An antibody Fv against a cytoplasmic protein from Gammaproteobacteria

We start with an antibody Fv that sits across helices, strands and loops of its target, a cytoplasmic protein from Gammaproteobacteria. Every structure and outcome we discuss is a computer prediction, with no laboratory measurement behind it.

Here is the target: MAWELESLSKCLSSNANWNVSIDGDCLSITDEDGLDAYVAISGDQILVETLLFATDTVTDVAALNEQILRTHQFVPLTTVAITAIEGQSYYMAFGALSARSTEDSVLLEVETLFANVPVLLQAYAEYLN

And here is the starting design: VH: QVQLVQSGAEVKKPGSSVKVSCKASGYIFNIFSIHWVRQAPGQGLEWMGIIDLLSGRIYYNQRFKGRVTITADESTSTAYMELSSLRSEDTAVYYCARLFLSGTRLQYWGQGTLVTVSS VL: DIVMTQTPLSLSVTPGQPASISCRSSQSLPQTRWFSHLHWYLQKPGQSPQLLIYKISNRYSGVPDRFSGSGSGTDFTLKISRVEAEDVGVYYCMQGLQTPYTFGQGTKLEIK

Computed backbone of the complex, before any changes:
Amino acid sequence: MAWELESLSKCLSSNANWNVSIDGDCLSITDEDGLDAYVAISGDQILVETLLFATDTVTDVAALNEQILRTHQFVPLTTVAITAIEGQSYYMAFGALSARSTEDSVLLEVETLFANVPVLLQAYAEYLN
Amino acid sequence: QVQLVQSGAEVKKPGSSVKVSCKASGYIFNIFSIHWVRQAPGQGLEWMGIIDLLSGRIYYNQRFKGRVTITADESTSTAYMELSSLRSEDTAVYYCARLFLSGTRLQYWGQGTLVTVSS
Amino acid sequence: DIVMTQTPLSLSVTPGQPASISCRSSQSLPQTRWFSHLHWYLQKPGQSPQLLIYKISNRYSGVPDRFSGSGSGTDFTLKISRVEAEDVGVYYCMQGLQTPYTFGQGTKLEIK
């Protein structure tokens, strides 16, 4: 199945607990706890993303990066990376799916990202100041 | 369901201090920021400061220059704003809010706390 | 500090007629996917402010489609295509680019 933004929006809106809207070339999703994610189609991928925190709030970037690299394999379906936004760096939680993924896989990816974000934020909080 | 419930109205004398509480529920308190905004009678909105609970960072509007102290108690999911050396022009409704600024798209406002400063 | 200037400061509108509110910032407000740097709020009489429009043009959940926002750079506009009685209140623009975050002066909308 080839996804388009509107069909992806309809799919994700089937979860009554999410507020889904089209925001330019991506989807904005907010869960029932008020966490935000963005979903975009980028070539052959569907990307599900949310920001965690700015790198400049991290007391020891090398230590946190080591921790992330050693532990992210235990975080289901969600990866942690650093990205640049407006000239500043942020840690980001994201998942990448094939653009041919089933509806169930897309729904699961988003559910899992929302479940992982609070866990990741709390696990990394000791590295922030 | 996200809620921000503020402490009740206060009447204060000039030169004293006031501490307004903002109890959050319905979300994970320590991963979001809390903003404080005030509104004098018949006037517009004025941003006072923010506490980023994840990092512990606090930013103040320098207009208040050392008179505002923002704190939080994670065990009770409560944020506080204390304004010292009160003047009559500090008479206002004080709001806490989860604002749409730090990557979150939902925002919630407390009901407001009227602080009246009069002699 | 970024100064946000609203015009007009007061509007009196016949029900069913359009309304338009301008907001000008003292610095350019870029827009990105992640950060909302220009917002519009409505404060109805006796209520806390509520979000109407985020990121210049995106309607918040539950906001009627008669509300729209536009603009770029330093110049932004909120439009109401058909004013209804429930739209009375004070409208504020706000910048979220840098601290201290700042609001416009407010535009009071009344029904004739």

Numbering runs sequentially along each chain, without an antibody numbering scheme. Heavy Ile28, Ile31 and Leu54 cover a hydrophobic patch that includes target Pro118, Leu121 and Leu128, while the third heavy loop, CDR-H3, lies by target Gly34 and Asp36. Light Trp34 and Phe35 rest against target Leu51 and Ile85, and light Arg33 and Lys55 pair with acidic target side chains. Each round is compared with the parent, meaning the best design so far.

1. Heavy S102T and G103N together are predicted to stabilize the complex. Heavy Ser102 has no lasting contact and Gly103 only grazes target Asp36. Afterwards, heavy Thr102 brushes target Leu51 and Leu52, and the amide of heavy Asn103 hydrogen bonds to the backbone of target Gly34. Salt bridges also appear from heavy Arg98 to target Asp33 and from light Lys55 to target Asp36. The interface may be settling into a better fit, though we cannot credit either substitution alone. Both go into the new parent.

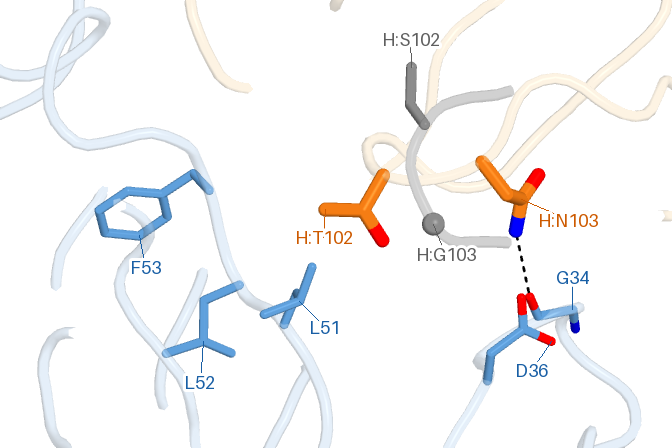
Heavy S102T and G103N, with old side chains in gray, new ones in orange, and target Gly34, Asp36, Leu51, Leu52 and Phe53 in blue. These views use one predicted model apiece and draw its polar contacts as dashes; the text goes by what most predictions agree on, which may be fewer bonds.

2. With heavy S55T and F100E, predicted affinity decreases. In the parent, heavy Ser55 skims target Leu128 and Asn129, and heavy Phe100 leans on target Leu35 and Leu121. The variant cannot be placed reliably, so its contacts are unknown. A charge beside two leucines could be costly, but the two substitutions are not separated. We keep the parent.

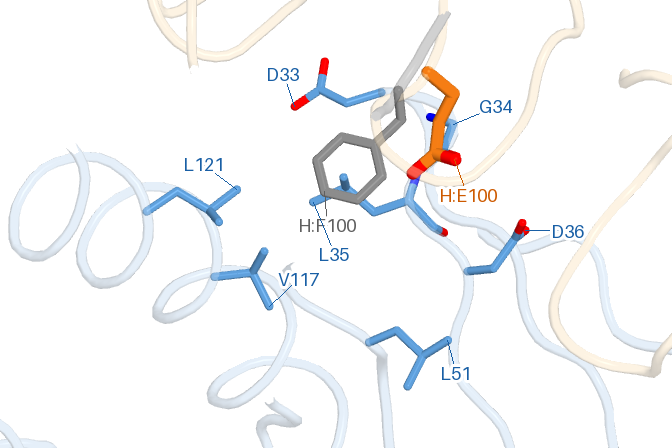
Heavy F100E among target residues including Leu35, Asp36 and Leu121.

3. Heavy L54W with light R33K scores far below the parent, and we drop both. Heavy Leu54 nestles among target Leu121, Ala125 and Leu128, while light Arg33 lies against target Cys26 and Tyr38. There is no trustworthy model of how the variant sits. Tryptophan may be too bulky, or lysine may be a poor substitute for arginine's broad, flat end.

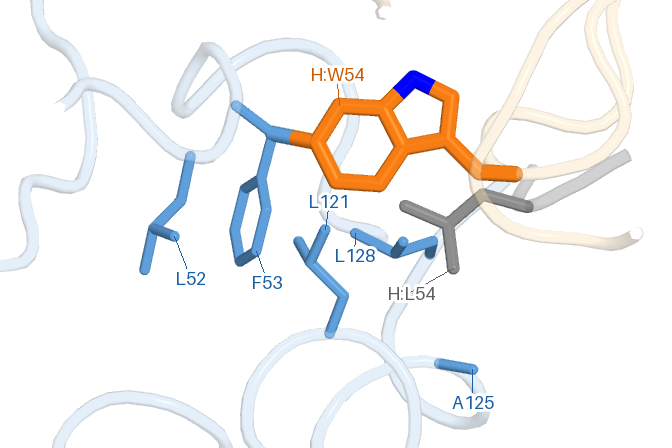
Heavy L54W beside target Leu52, Phe53, Leu121, Ala125 and Leu128.

4. Heavy F100A is predicted to be advantageous. The ring's contacts with target Leu35 and Leu121 give way to a methyl group against target Gly34. Next door, heavy Leu101 gains a backbone-to-backbone hydrogen bond with target Asp33 and takes up contact with target Leu35, although heavy Asn103 loses its bond to target Gly34. Removing bulk plausibly lets the two backbones approach each other. This variant becomes the parent.

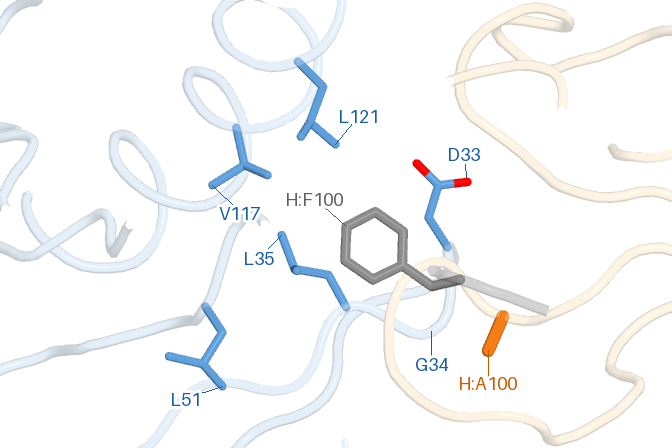
Heavy F100A with target Asp33, Gly34, Leu35 and Leu121.

5. Heavy R105K is predicted to destabilize the complex severely. This CDR-H3 arginine forms a salt bridge with target Asp36, and both touches target Gly34 and hydrogen bonds to its backbone. Lysine keeps only the salt bridge, and the pairing of heavy Arg98 with target Asp33 disappears too. Charge alone seems insufficient here, perhaps because arginine can donate hydrogen bonds in several directions across a wider group. The arginine stays.

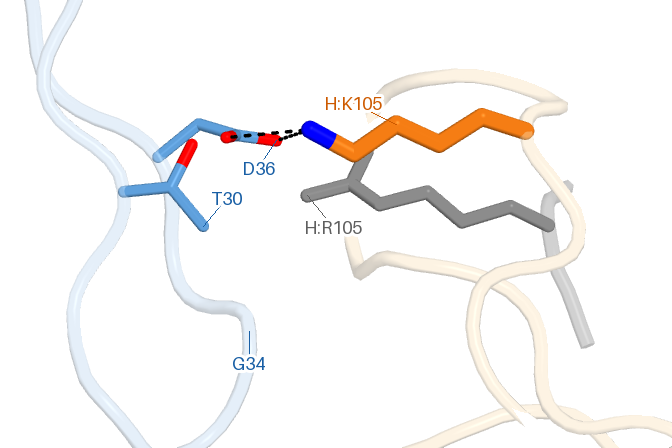
Heavy R105K near target Thr30, Gly34 and Asp36.

6. Predicted affinity increases with heavy L99Q. Neither leucine nor glutamine makes a consistent target contact, so direct contacts do not explain it. Further along CDR-H3, heavy Thr102 gains a hydrogen bond to the backbone of target Gly34, while a few contacts go, including heavy Leu101 against target Leu121. An effect on loop shape is possible. We carry heavy Gln99 forward in the new parent.

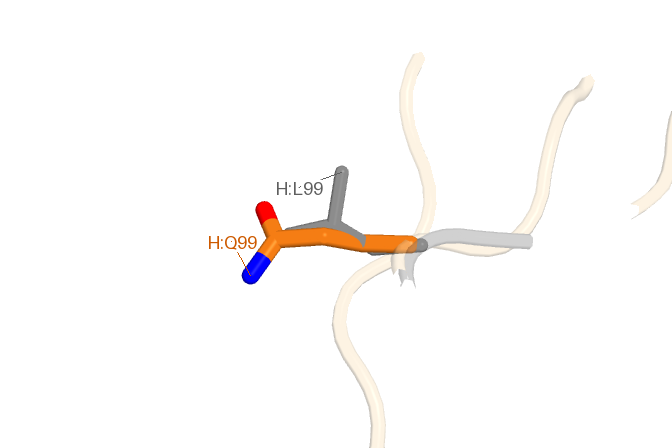
Heavy L99Q, with no target residue near enough to be drawn.

7. The variant with heavy F32N and T102R scores below the parent. Heavy Phe32, in CDR-H1, rests on target Asp33, a contact asparagine does not maintain. Heavy Thr102 hydrogen bonds to the backbone of target Gly34 and Asp36, whereas arginine reaches over to target Leu52 and Leu121. Both substitutions give up contacts with the same short target segment, which may explain their joint cost. Neither is kept.

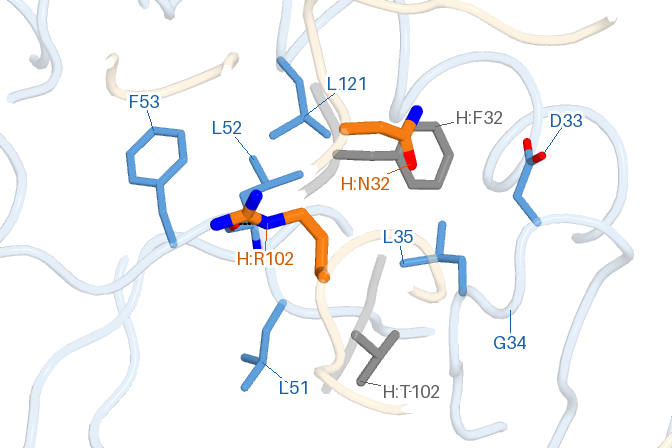
Heavy T102R and F32N with target Asp33, Gly34, Leu52 and Leu121.

8. Combining heavy A100T and light R33F is predicted to be highly damaging. Threonine still touches target Gly34, but neighbouring heavy Leu101 loses its backbone bond to target Asp33. In this parent, light Arg33 forms a salt bridge with target Asp25, contacts target Cys26 and Tyr38, and bonds to that tyrosine through its own backbone. Phenylalanine retains only the packing against the tyrosine. Crowding in CDR-H3, the lost charge, or both could be responsible, and the parent stands.

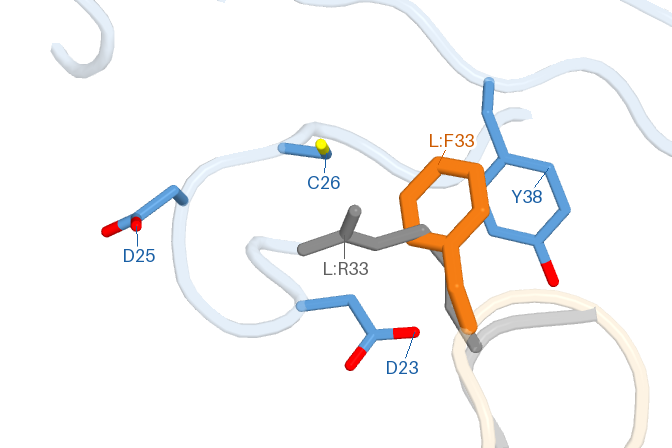
Light R33F beside target Asp23, Asp25, Cys26 and Tyr38.

9. Heavy T102N plus R105E is predicted to destabilize the complex. Like threonine, heavy Asn102 bonds to the backbone of target Gly34 and Asp36, and it adds a bond to that of target Leu51. Heavy Glu105, however, only grazes target Gly34 and forfeits arginine's salt bridge with target Asp36. Round 5 makes the loss of arginine a reasonable suspect, though this pair cannot prove it. We set both aside.

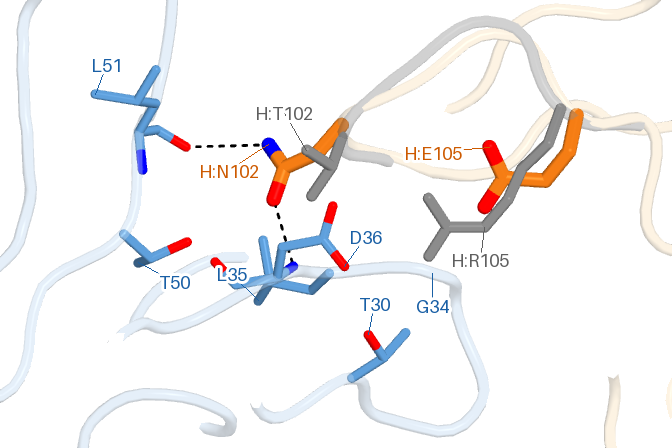
Heavy T102N and R105E with target Gly34, Leu35, Asp36 and Leu51.

10. For heavy L54E, predicted affinity decreases. Glutamate touches the same target residues as leucine, Leu121, Ala125 and Leu128, so the contacts alone do not account for the drop. The likely cost is that a charged group gives up water to lie on a nonpolar surface. Leucine remains.

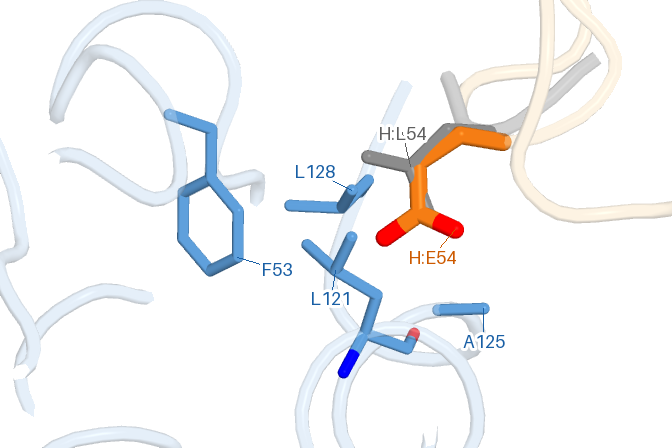
Heavy L54E beside target Phe53, Leu121, Ala125 and Leu128.

11. Heavy R98Y scores far below the parent. At the base of CDR-H3, arginine's salt bridge with target Asp33 is replaced by a tyrosine that touches the same residue and bonds to its backbone. Heavy Phe32 and Leu101 both lose their hold on that aspartate. New hydrogen bonds elsewhere do not compensate, suggesting that the charge pair helps organize its surroundings. We retain arginine.

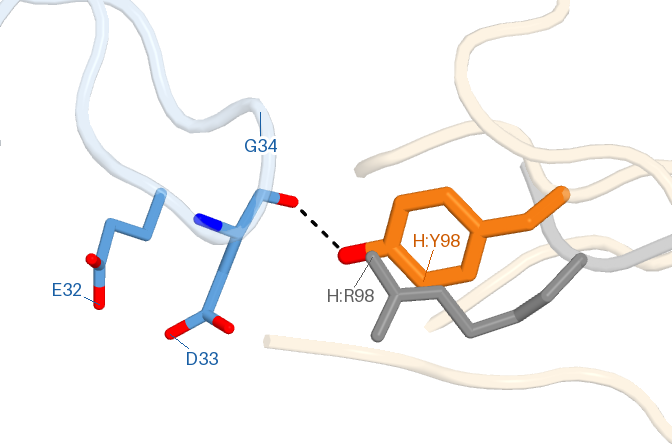
Heavy R98Y near target Glu32, Asp33 and Gly34.

12. Heavy A100D is predicted to be very damaging. Aspartate contacts target Gly34 as alanine does, but brings a negative charge close to target Asp36, and heavy Thr102 loses its hydrogen bonds to target Gly34. Repulsion and extra bulk probably disturb the close fit of the backbones. The parent is unchanged.

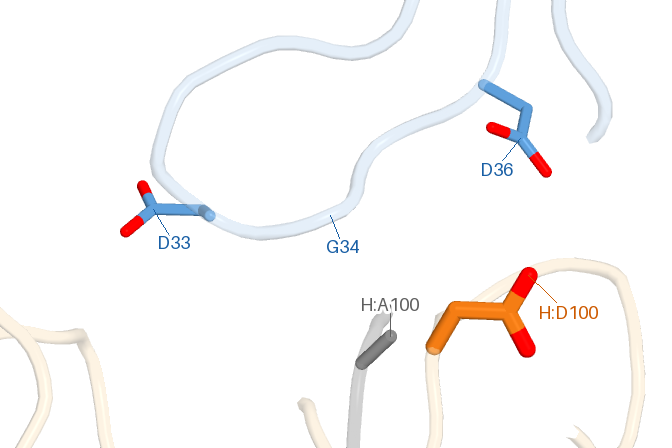
Heavy A100D with target Asp33, Gly34 and Asp36.

13. When heavy R98Y is paired with light Y54L, predicted affinity decreases sharply. Heavy Tyr98 again trades the salt bridge with target Asp33 for packing and a bond to its backbone. Light Tyr54, a framework residue, hydrogen bonds to target Asn19 and Thr30, while leucine has no hydroxyl and scarcely reaches the threonine. Since heavy R98Y alone already scores far below the parent, we cannot tell what the light substitution contributes. Neither goes forward.

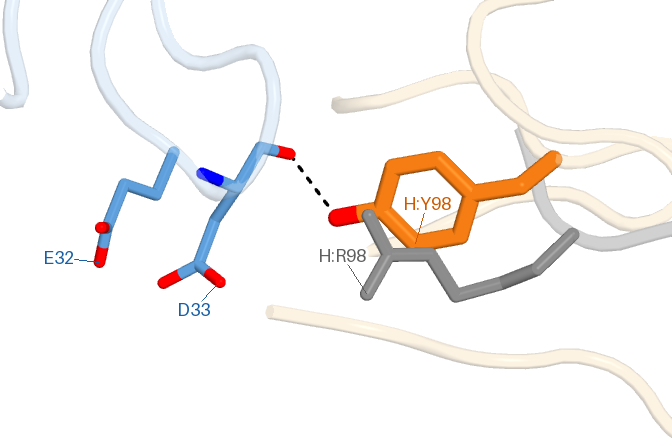
Heavy R98Y beside target Glu32 and Asp33.

14. Heavy L101Y scores below the parent. Both residues make backbone bonds with target Asp33 and Gly34 and touch target Leu35. Tyrosine adds contacts with target Leu52 and Leu121 but stops packing against target Asp33, and heavy Ile31 loses target Gln122. These exchanges do not clearly explain the result, and they remind us that added contacts need not improve a design. We keep leucine.

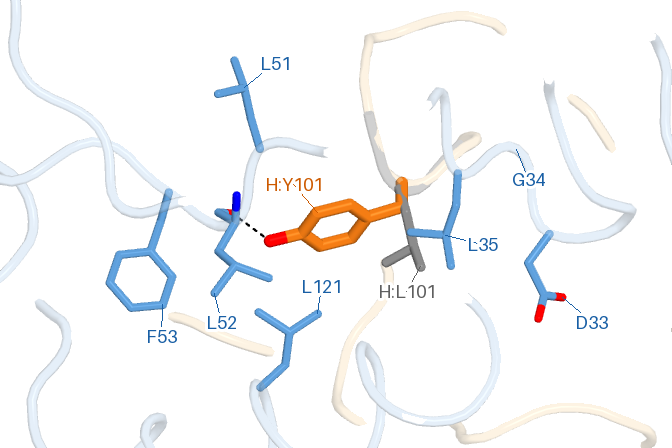
Heavy L101Y among target Asp33, Gly34, Leu35, Leu52 and Leu121.

The best design overall is therefore the parent from round 6, carrying heavy L99Q, F100A, S102T and G103N. It scores far above the start, and its interface is predicted with confidence.

Here is its sequence: VH: QVQLVQSGAEVKKPGSSVKVSCKASGYIFNIFSIHWVRQAPGQGLEWMGIIDLLSGRIYYNQRFKGRVTITADESTSTAYMELSSLRSEDTAVYYCARQALTNTRLQYWGQGTLVTVSS VL: DIVMTQTPLSLSVTPGQPASISCRSSQSLPQTRWFSHLHWYLQKPGQSPQLLIYKISNRYSGVPDRFSGSGSGTDFTLKISRVEAEDVGVYYCMQGLQTPYTFGQGTKLEIK

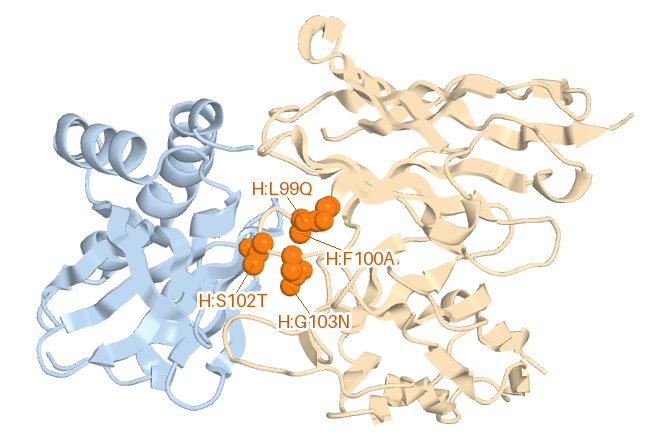
The whole final complex, with the target in pale blue, the binder in pale orange, and side chains that differ from the start as orange spheres.

So what does this target want from a binder? The predictions favor a CDR-H3 that lies closely along target Asp33 to Asp36, with heavy Arg98 and Arg105 pairing with the two aspartates. Between those arginines, they favor a small, uncharged alanine at heavy 100, followed by Leu101 and Thr102, which hydrogen bond to the target backbone. Glutamine is preferred to leucine at heavy 99, apparently indirectly, and heavy Thr102 and Asn103 are supported as a pair.

Around that centre, heavy Ile31 and Leu54 cover the nonpolar surface near target Leu121, and the aromatic light Trp34 and Phe35 cover target Leu51 and Ile85. Light Arg33 and Lys55 supply salt bridges, and light Tyr54 supplies hydrogen bonds. Of these surrounding positions, only heavy 54 is tested alone, so the case for the others rests mainly on modelled contacts.

The predictions argue against replacing heavy Arg98 or Arg105, even with lysine at the latter. They also disfavor negative charge at heavy 54 or 100 and aromatic bulk at heavy 100 or 101.